How does a binder grip a surface where greasy and charged side chains lie side by side? The site here is largely helical, with leucines and a tyrosine set among acidic residues and lysines. Covering nonpolar surface usually pays, but a charge that loses its water needs a partner in exchange. The target is a PIN domain-containing protein from the TACK group, possibly a single domain of it, and the binder is a nanobody. All structures and binding effects come from computer modelling, not from measurement.

Target sequence: MPSQMKRRFVDSNIFIYILLKDPRYGTACLRMLERIEKGEDEGVTSTLVVSQVIAHLARRGKDEAIKLFIDYIQEAGIAVMETTFLDFVEAVAEMNRLNLSCSMWDDLVLACQMRRGKVQEIYTNDRDFEKIGWVKPIFP

Starting nanobody: QVQLVESGGGLVRTGGSLRLSCAASGSIVRNNRVKWYRQAPGLQREWIATILRSGGVLYASSVEGRFTGSRENEETVYLYLNNLEPEDTAVYYCEVRIRRSGKSYWGQGTQVTVSS

The predicted pose of the binder on its target:
Amino acid sequence: MPSQMKRRFVDSNIFIYILLKDPRYGTACLRMLERIEKGEDEGVTSTLVVSQVIAHLARRGKDEAIKLFIDYIQEAGIAVMETTFLDFVEAVAEMNRLNLSCSMWDDLVLACQMRRGKVQEIYTNDRDFEKIGWVKPIFP
Amino acid sequence: QVQLVESGGGLVRTGGSLRLSCAASGSIVRNNRVKWYRQAPGLQREWIATILRSGGVLYASSVEGRFTGSRENEETVYLYLNNLEPEDTAVYYCEVRIRRSGKSYWGQGTQVTVSS
């Protein structure tokens, strides 16, 4: 019998709010990760999300936060899916089919990864996920 | 059985400082991340910091800049509480989640009281 805990994908902004100590969202985002750490949720992210977080921190000169993030990912019970070229191919097809802005390309890659991984729900603060019908965003 | 012991609490005036410790025998503290929480009477426990095995520390925004977590030896992690305010009055707890089993252990807590 499969687990009754929810499978939840974790978007880059969740990690970023924690690492940059955002006063509005940081604590709420950490509570989302705590559910995963406690085994209440099964947490999933991807190599694309990892790259997005590192790039964001690097642009801000936050070298210590990059190391902290990598250490956390290695220690957490969050599964990391590999982002594949076929995920990009599928995302471009969905962009065209859904007539979505090309500015949503990375959201669509994540959504395609979620579908491939059979994950319906995503922890995110990005409302654009509401435009993607098979994805159910959960906001901080 | 794992036994965590918090210590270092006490009575301090506003603006004061305390050093809390979380210790366990063996390698439990060394091999696992340690989380700090606090609980004021009648309120839910509040997460305040997570000290990773690597020594990196995640902080709640409410304590960032005032509290500092560290790993200074293999059996003990510390939480330095600076610039304390009356609202920091609480029982402070540490939790260790065992990496392989996912099981959590809690200490008994140490009282911090900040007077005006």

Residues are numbered sequentially along each chain, not by an antibody scheme. Mutations are always in the binder, and each candidate is built from and compared with the reference, the best design so far.

At the start, the binder's CDR2 loop lies against target L68, D71, Y72 and E75. Binder R33 and K35 in CDR1 form salt bridges with target E37, and R97 in CDR3 contacts target E37 and K38. From the framework, W47 meets target L30 and E34, and E64 pairs with target K21.

What does L52→I/R53→Y do in CDR2? Predicted affinity falls. In the reference, binder L52 rests against target L68, D71, Y72 and E75, while R53 holds target E75 by a salt bridge and a backbone hydrogen bond. Isoleucine branches closer to the backbone and tyrosine has no positive charge, so either could disturb the fit. The model cannot place this candidate reliably, leaving its new contacts unknown.

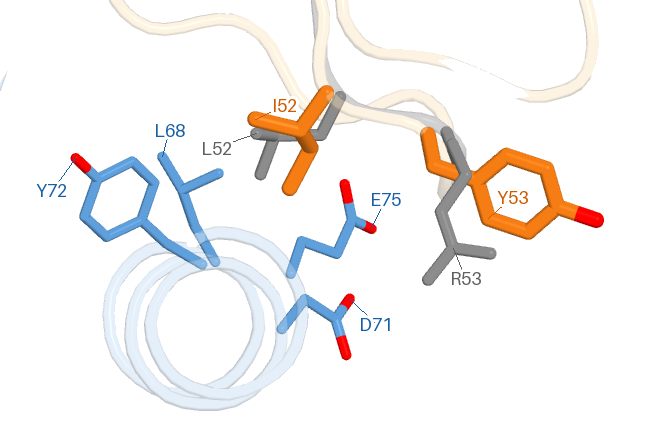
L52→I/R53→Y near target L68, D71, Y72 and E75, with old side chains gray, new ones orange and target residues blue. Dashes in these pictures mark polar contacts in a single prediction; the text goes by what most predictions agree on, which may be fewer bonds.

How does R33→N/R53→N fare? It is computed to be strongly unfavorable. Binder R33 pairs with target E37 and hydrogen-bonds to the backbone of E75, whose side chain pairs with R53. Short, neutral asparagines can make neither salt bridge and probably lack the reach to compensate, though no dependable pose emerges to confirm this.

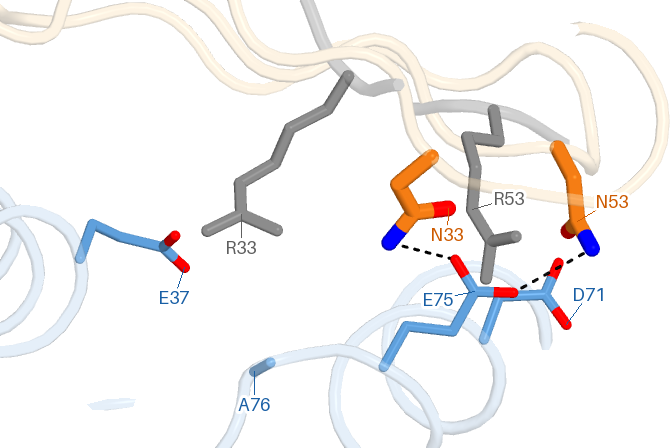
R33→N/R53→N beside target E37, D71, E75 and A76.

What about R53→M/G56→A/L58→F, all in CDR2? The candidate is less likely to bind, by the model. Methionine gives up the charge facing target E75, alanine adds a methyl where glycine only grazes target L68, and phenylalanine puts a rigid ring where leucine fits against target L68 and Y72. With the placement uncertain, the cost cannot be divided among them.

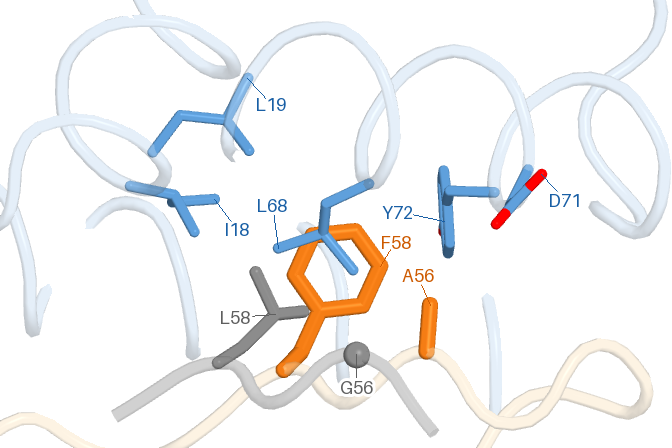
L58→F and G56→A with target I18, L19, L68, D71 and Y72.

What follows from R33→H/S54→T/G56→V? Predicted affinity falls sharply. Histidine is shorter than arginine and mostly neutral, a weak substitute in the salt bridge to target E37. Binder S54 hydrogen-bonds to target D71, and threonine keeps the hydroxyl, but both it and valine add branched bulk to the CDR2 turn. Crowding is plausible, although the complex is too uncertain to show it.

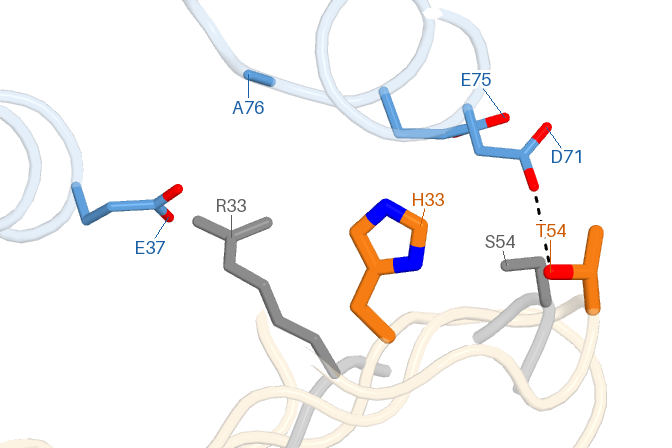
R33→H and S54→T near target E37, D71, E75 and A76.

How does the site respond to L52→R/L58→K? The pair is computed to be highly unfavorable, and the binder finds no settled position. Both original leucines cover target L68 and Y72. Although acidic residues lie nearby, positive charges here would probably sit against nonpolar surface, with little to repay their loss of water.

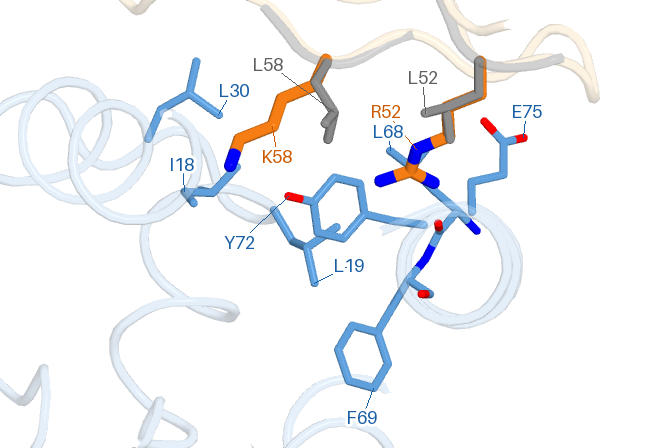
L52→R/L58→K, laid onto the reference pose, among target I18, L19, L30, L68, F69, Y72 and E75.

What happens with L52→S/R53→N/S54→H? By the model, binding becomes far less likely. These neighbors supply nonpolar contact with target L68 and Y72, a salt bridge to E75 and a hydrogen bond to D71. The replacements are polar, but hydrogen bonding also demands the right length and direction. No trustworthy structure results, perhaps because so much of the loop's grip changes at once.

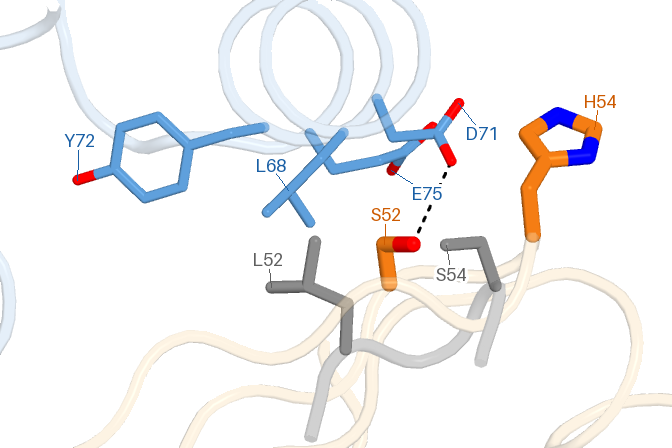
L52→S and S54→H facing target L68, D71, Y72 and E75.

And S54→L/L58→V/R97→Y? Predicted affinity drops steeply, without a reliable pose. Leucine cannot keep serine's hydrogen bond to target D71, and valine has less reach toward target L68 and Y72. In CDR3, tyrosine replaces an arginine that touches target E37 and K38 and hydrogen-bonds to the E37 backbone. Any of these could contribute.

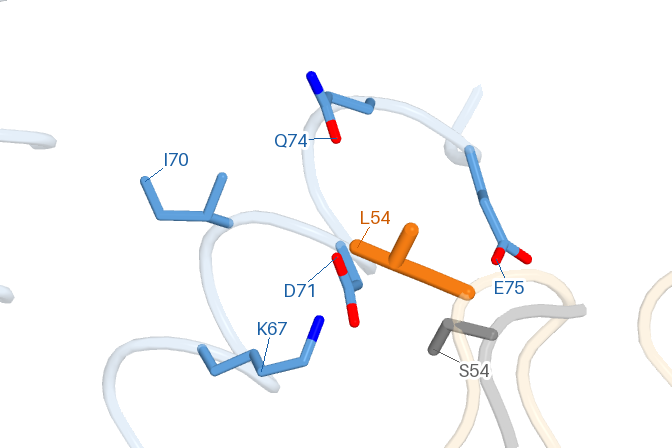
S54→L, laid onto the reference pose, near target K67, I70, D71, Q74 and E75.

What comes of R33→M/R97→G? The change is computed to be strongly favorable, and this candidate becomes the reference. Binder M33 gives up arginine's salt bridge and hydrogen bond and instead nestles against target E37, Y72, E75 and A76. G97 has no lasting contact with the target. Elsewhere, binder Y37 gains a hydrogen bond to target E34, S54 gains one to E75, and L58 reaches I18, while L52 loses touch with E75.

Flexible, nonpolar methionine may fill this spot better than arginine, asparagine or histidine. Removing R97 may also relieve repulsion from target K38. Because the mutations arrive together, neither can claim the gain alone.

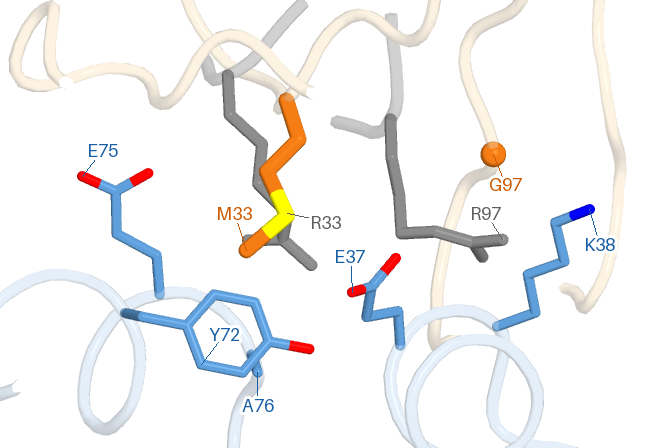
R33→M/R97→G with target E37, K38, Y72, E75 and A76.

With M33 and G97 carried forward, what does L52→V/S54→R/Y59→N do? Predicted affinity falls a long way. Binder V52 keeps target L68 and touches E75, but loses D71 and Y72. R54 retains the backbone hydrogen bond to E75, yet lacks serine's side-chain bonds to D71 and E75 and forms no salt bridge in return. N59 only brushes target K21, which tyrosine lay against, and binder S61 leaves target P23. A looser fit seems the likely cause.

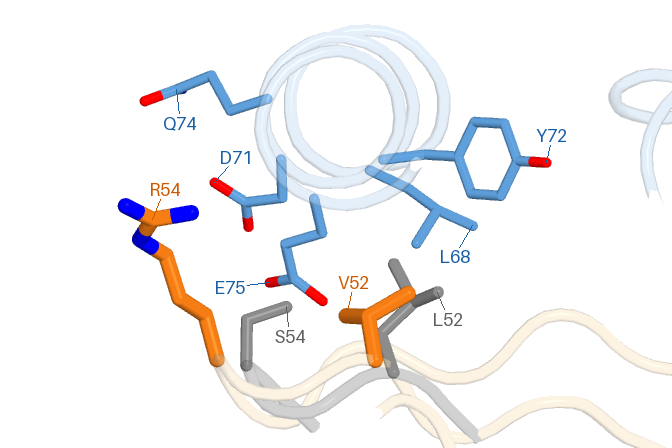
L52→V and S54→R against target L68, D71, Y72, Q74 and E75.

Where does M33→L/L52→D/S54→T lead? The candidate is much less likely to bind, by the model, and its position is unresolved. Aspartate would bring a negative charge beside target D71 and E75 while uncovering L68 and Y72, making it the chemical suspect. However, leucine may not copy methionine's fit against target Y72 and A76, and threonine may disturb serine's hydrogen bonds.

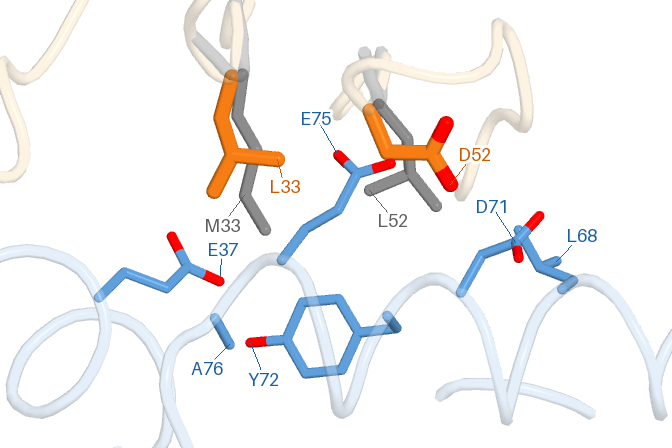
M33→L and L52→D, laid onto the reference pose, near target E37, L68, D71, Y72, E75 and A76.

What is the effect of G56→M/Y59→A/R99→K? It is computed to be unfavorable. Binder M56 reaches target K67 and L68, and A59 trades the ring's contact with target K21 for a backbone hydrogen bond. In CDR3, K99 keeps target E37, exchanges K38 for G39 and bonds to the A76 backbone. Binder L52, E64 and S104 gain interactions too. But S54 loses a hydrogen bond to target E75, and L58 lets go of target I18 and Y72, losses that may outweigh the additions.

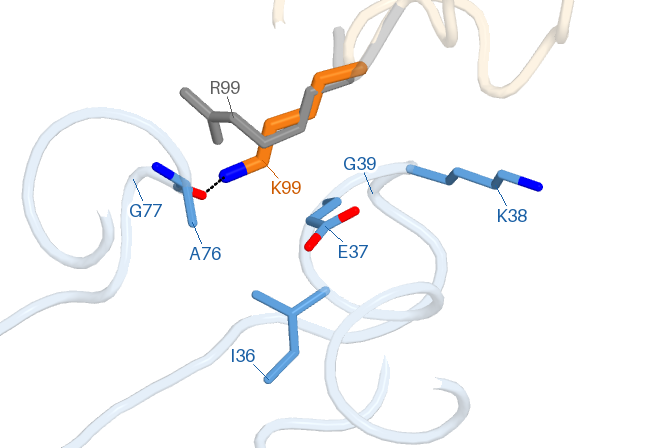
R99→K beside target I36, E37, K38, G39, A76 and G77.

How about L52→A/L58→Y? Predicted affinity is far lower. Alanine is too short to cover target L68, D71 and Y72 as leucine does, while tyrosine brings a larger, polar-tipped ring to the patch of target I18, L68 and Y72. A gap beside a crowded spot is a reasonable guess, but the model offers no firm geometry.

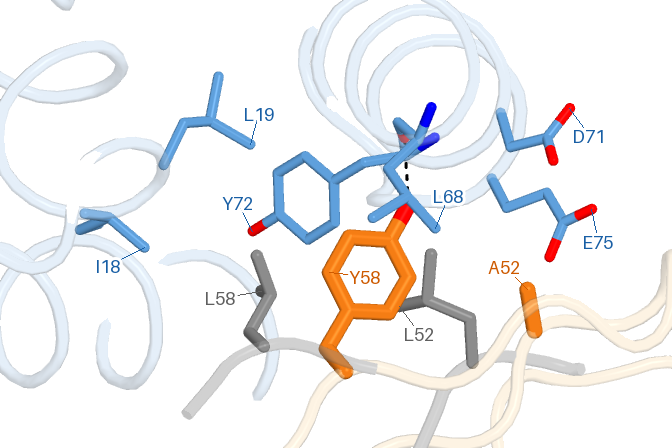
L52→A/L58→Y with target I18, L19, L68, D71, Y72 and E75.

What does R53→I/L58→A bring? Binding is far less likely, by the model. The original residues hold target E75 and the I18, L68 and Y72 patch, whereas neither replacement keeps a stable contact. The binder shifts, and its M33, Y59 and S61 lose target E75, K21 and P23 respectively. This suggests that one or both original side chains help fix its orientation.

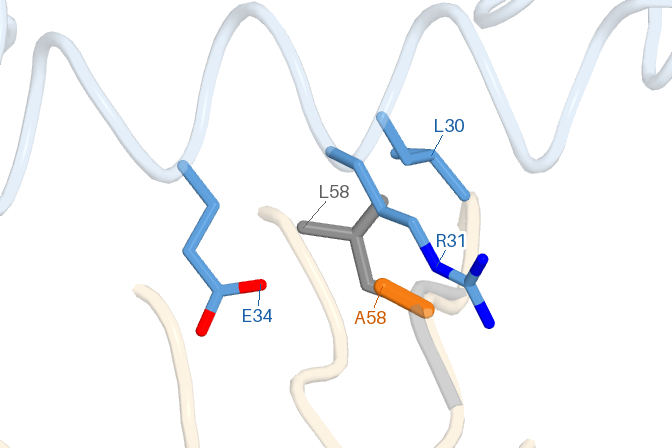
L58→A, with the old binder laid onto the new pose, near target L30, R31 and E34.

How is S54→R/L58→D received? It is computed to be very unfavorable, with no credible pose. Arginine again removes the small hydroxyl that bonds to target D71 and E75. Aspartate puts a charge where leucine meets target I18, L68 and Y72, none of which can neutralize it, so burying it is probably costly.

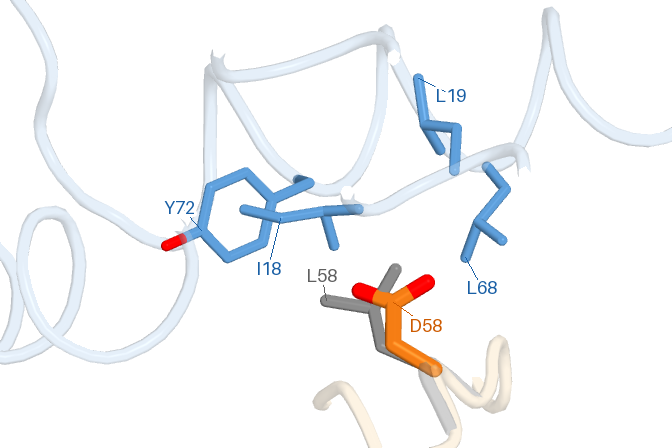
L58→D, laid onto the reference pose, facing target I18, L19, L68 and Y72.

What results from K35→E/L52→I/L58→W? Predicted affinity plunges. Binder K35 forms salt bridges with target E34 and E37, so glutamate would turn attraction into repulsion. Isoleucine and bulky tryptophan also reshape the surface covering target L68 and Y72. The model leaves the arrangement in doubt, so these remain inferences.

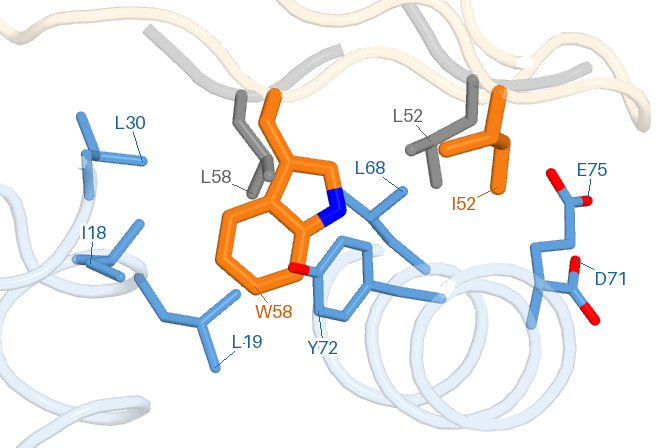
L58→W and L52→I among target I18, L19, L30, L68, D71, Y72 and E75.

What does G97→F/R99→K/S104→D do in CDR3? Predicted affinity rises, and the candidate becomes the reference. Binder F97 lies against target K38, where glycine made no lasting contact, and D104 forms a salt bridge with that lysine, which serine only skimmed. K99 exchanges arginine's contacts with target E37 and K38 for a hydrogen bond to the I36 backbone, and L52 regains target E75. A ring alongside the lysine and an acid at its tip make chemical sense, though no mutation is isolated. K99 also appears in an unfavorable candidate, so its own value is unclear.

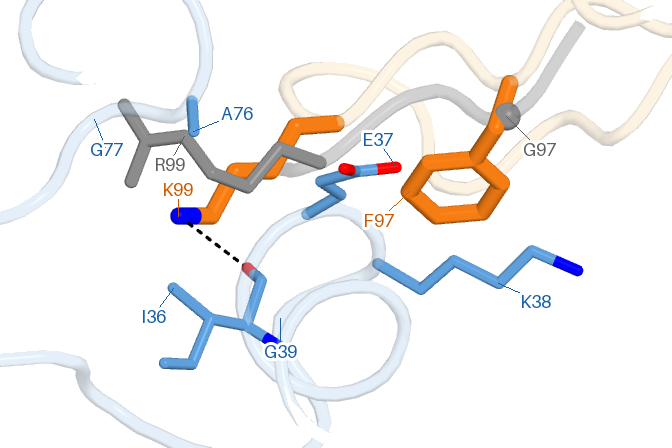
R99→K and G97→F near target I36, E37, K38, G39, A76 and G77.

This last reference is the best design overall. It differs from the start by R33→M/R97→F/R99→K/S104→D, has a confidently modelled interface, and is predicted to be far more likely to bind.

Final nanobody: QVQLVESGGGLVRTGGSLRLSCAASGSIVRNNMVKWYRQAPGLQREWIATILRSGGVLYASSVEGRFTGSRENEETVYLYLNNLEPEDTAVYYCEVFIKRSGKDYWGQGTQVTVSS

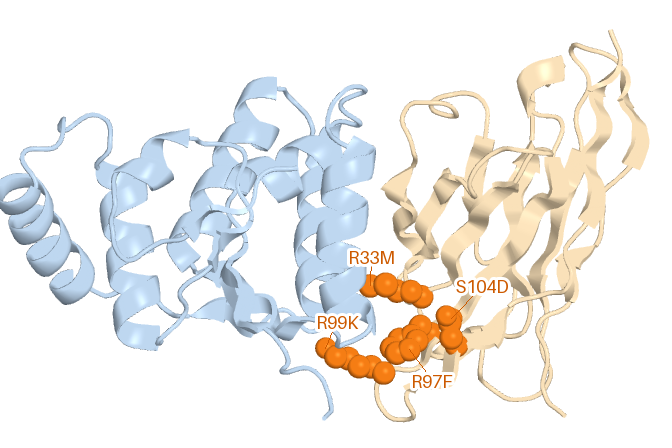
The final complex, with the target pale blue, the binder pale orange and side chains that differ from the start as orange spheres.

What, then, does this target want? The predictions favor a nonpolar center, with binder L52 and L58 over target L68 and Y72, and flexible M33 against target Y72 and A76. Around it they favor matched polar partners: binder S54 for target D71 and E75, R53 for E75, K35 for E34 and E37, and Y37 for E34. Target K38 is best served, in these models, by binder F97 together with the acids E95 and D104, while binder W47 covers target L30 and Y59 rests against K21.

The predictions argue against charged, smaller or bulkier residues at binder positions 52 and 58, larger ones at 54 and 56, replacing R53, and an acid at 35. Every candidate that alters CDR2 is computed to be unfavorable, but each carries several mutations, so these cautions apply more firmly to the combinations than to any single residue.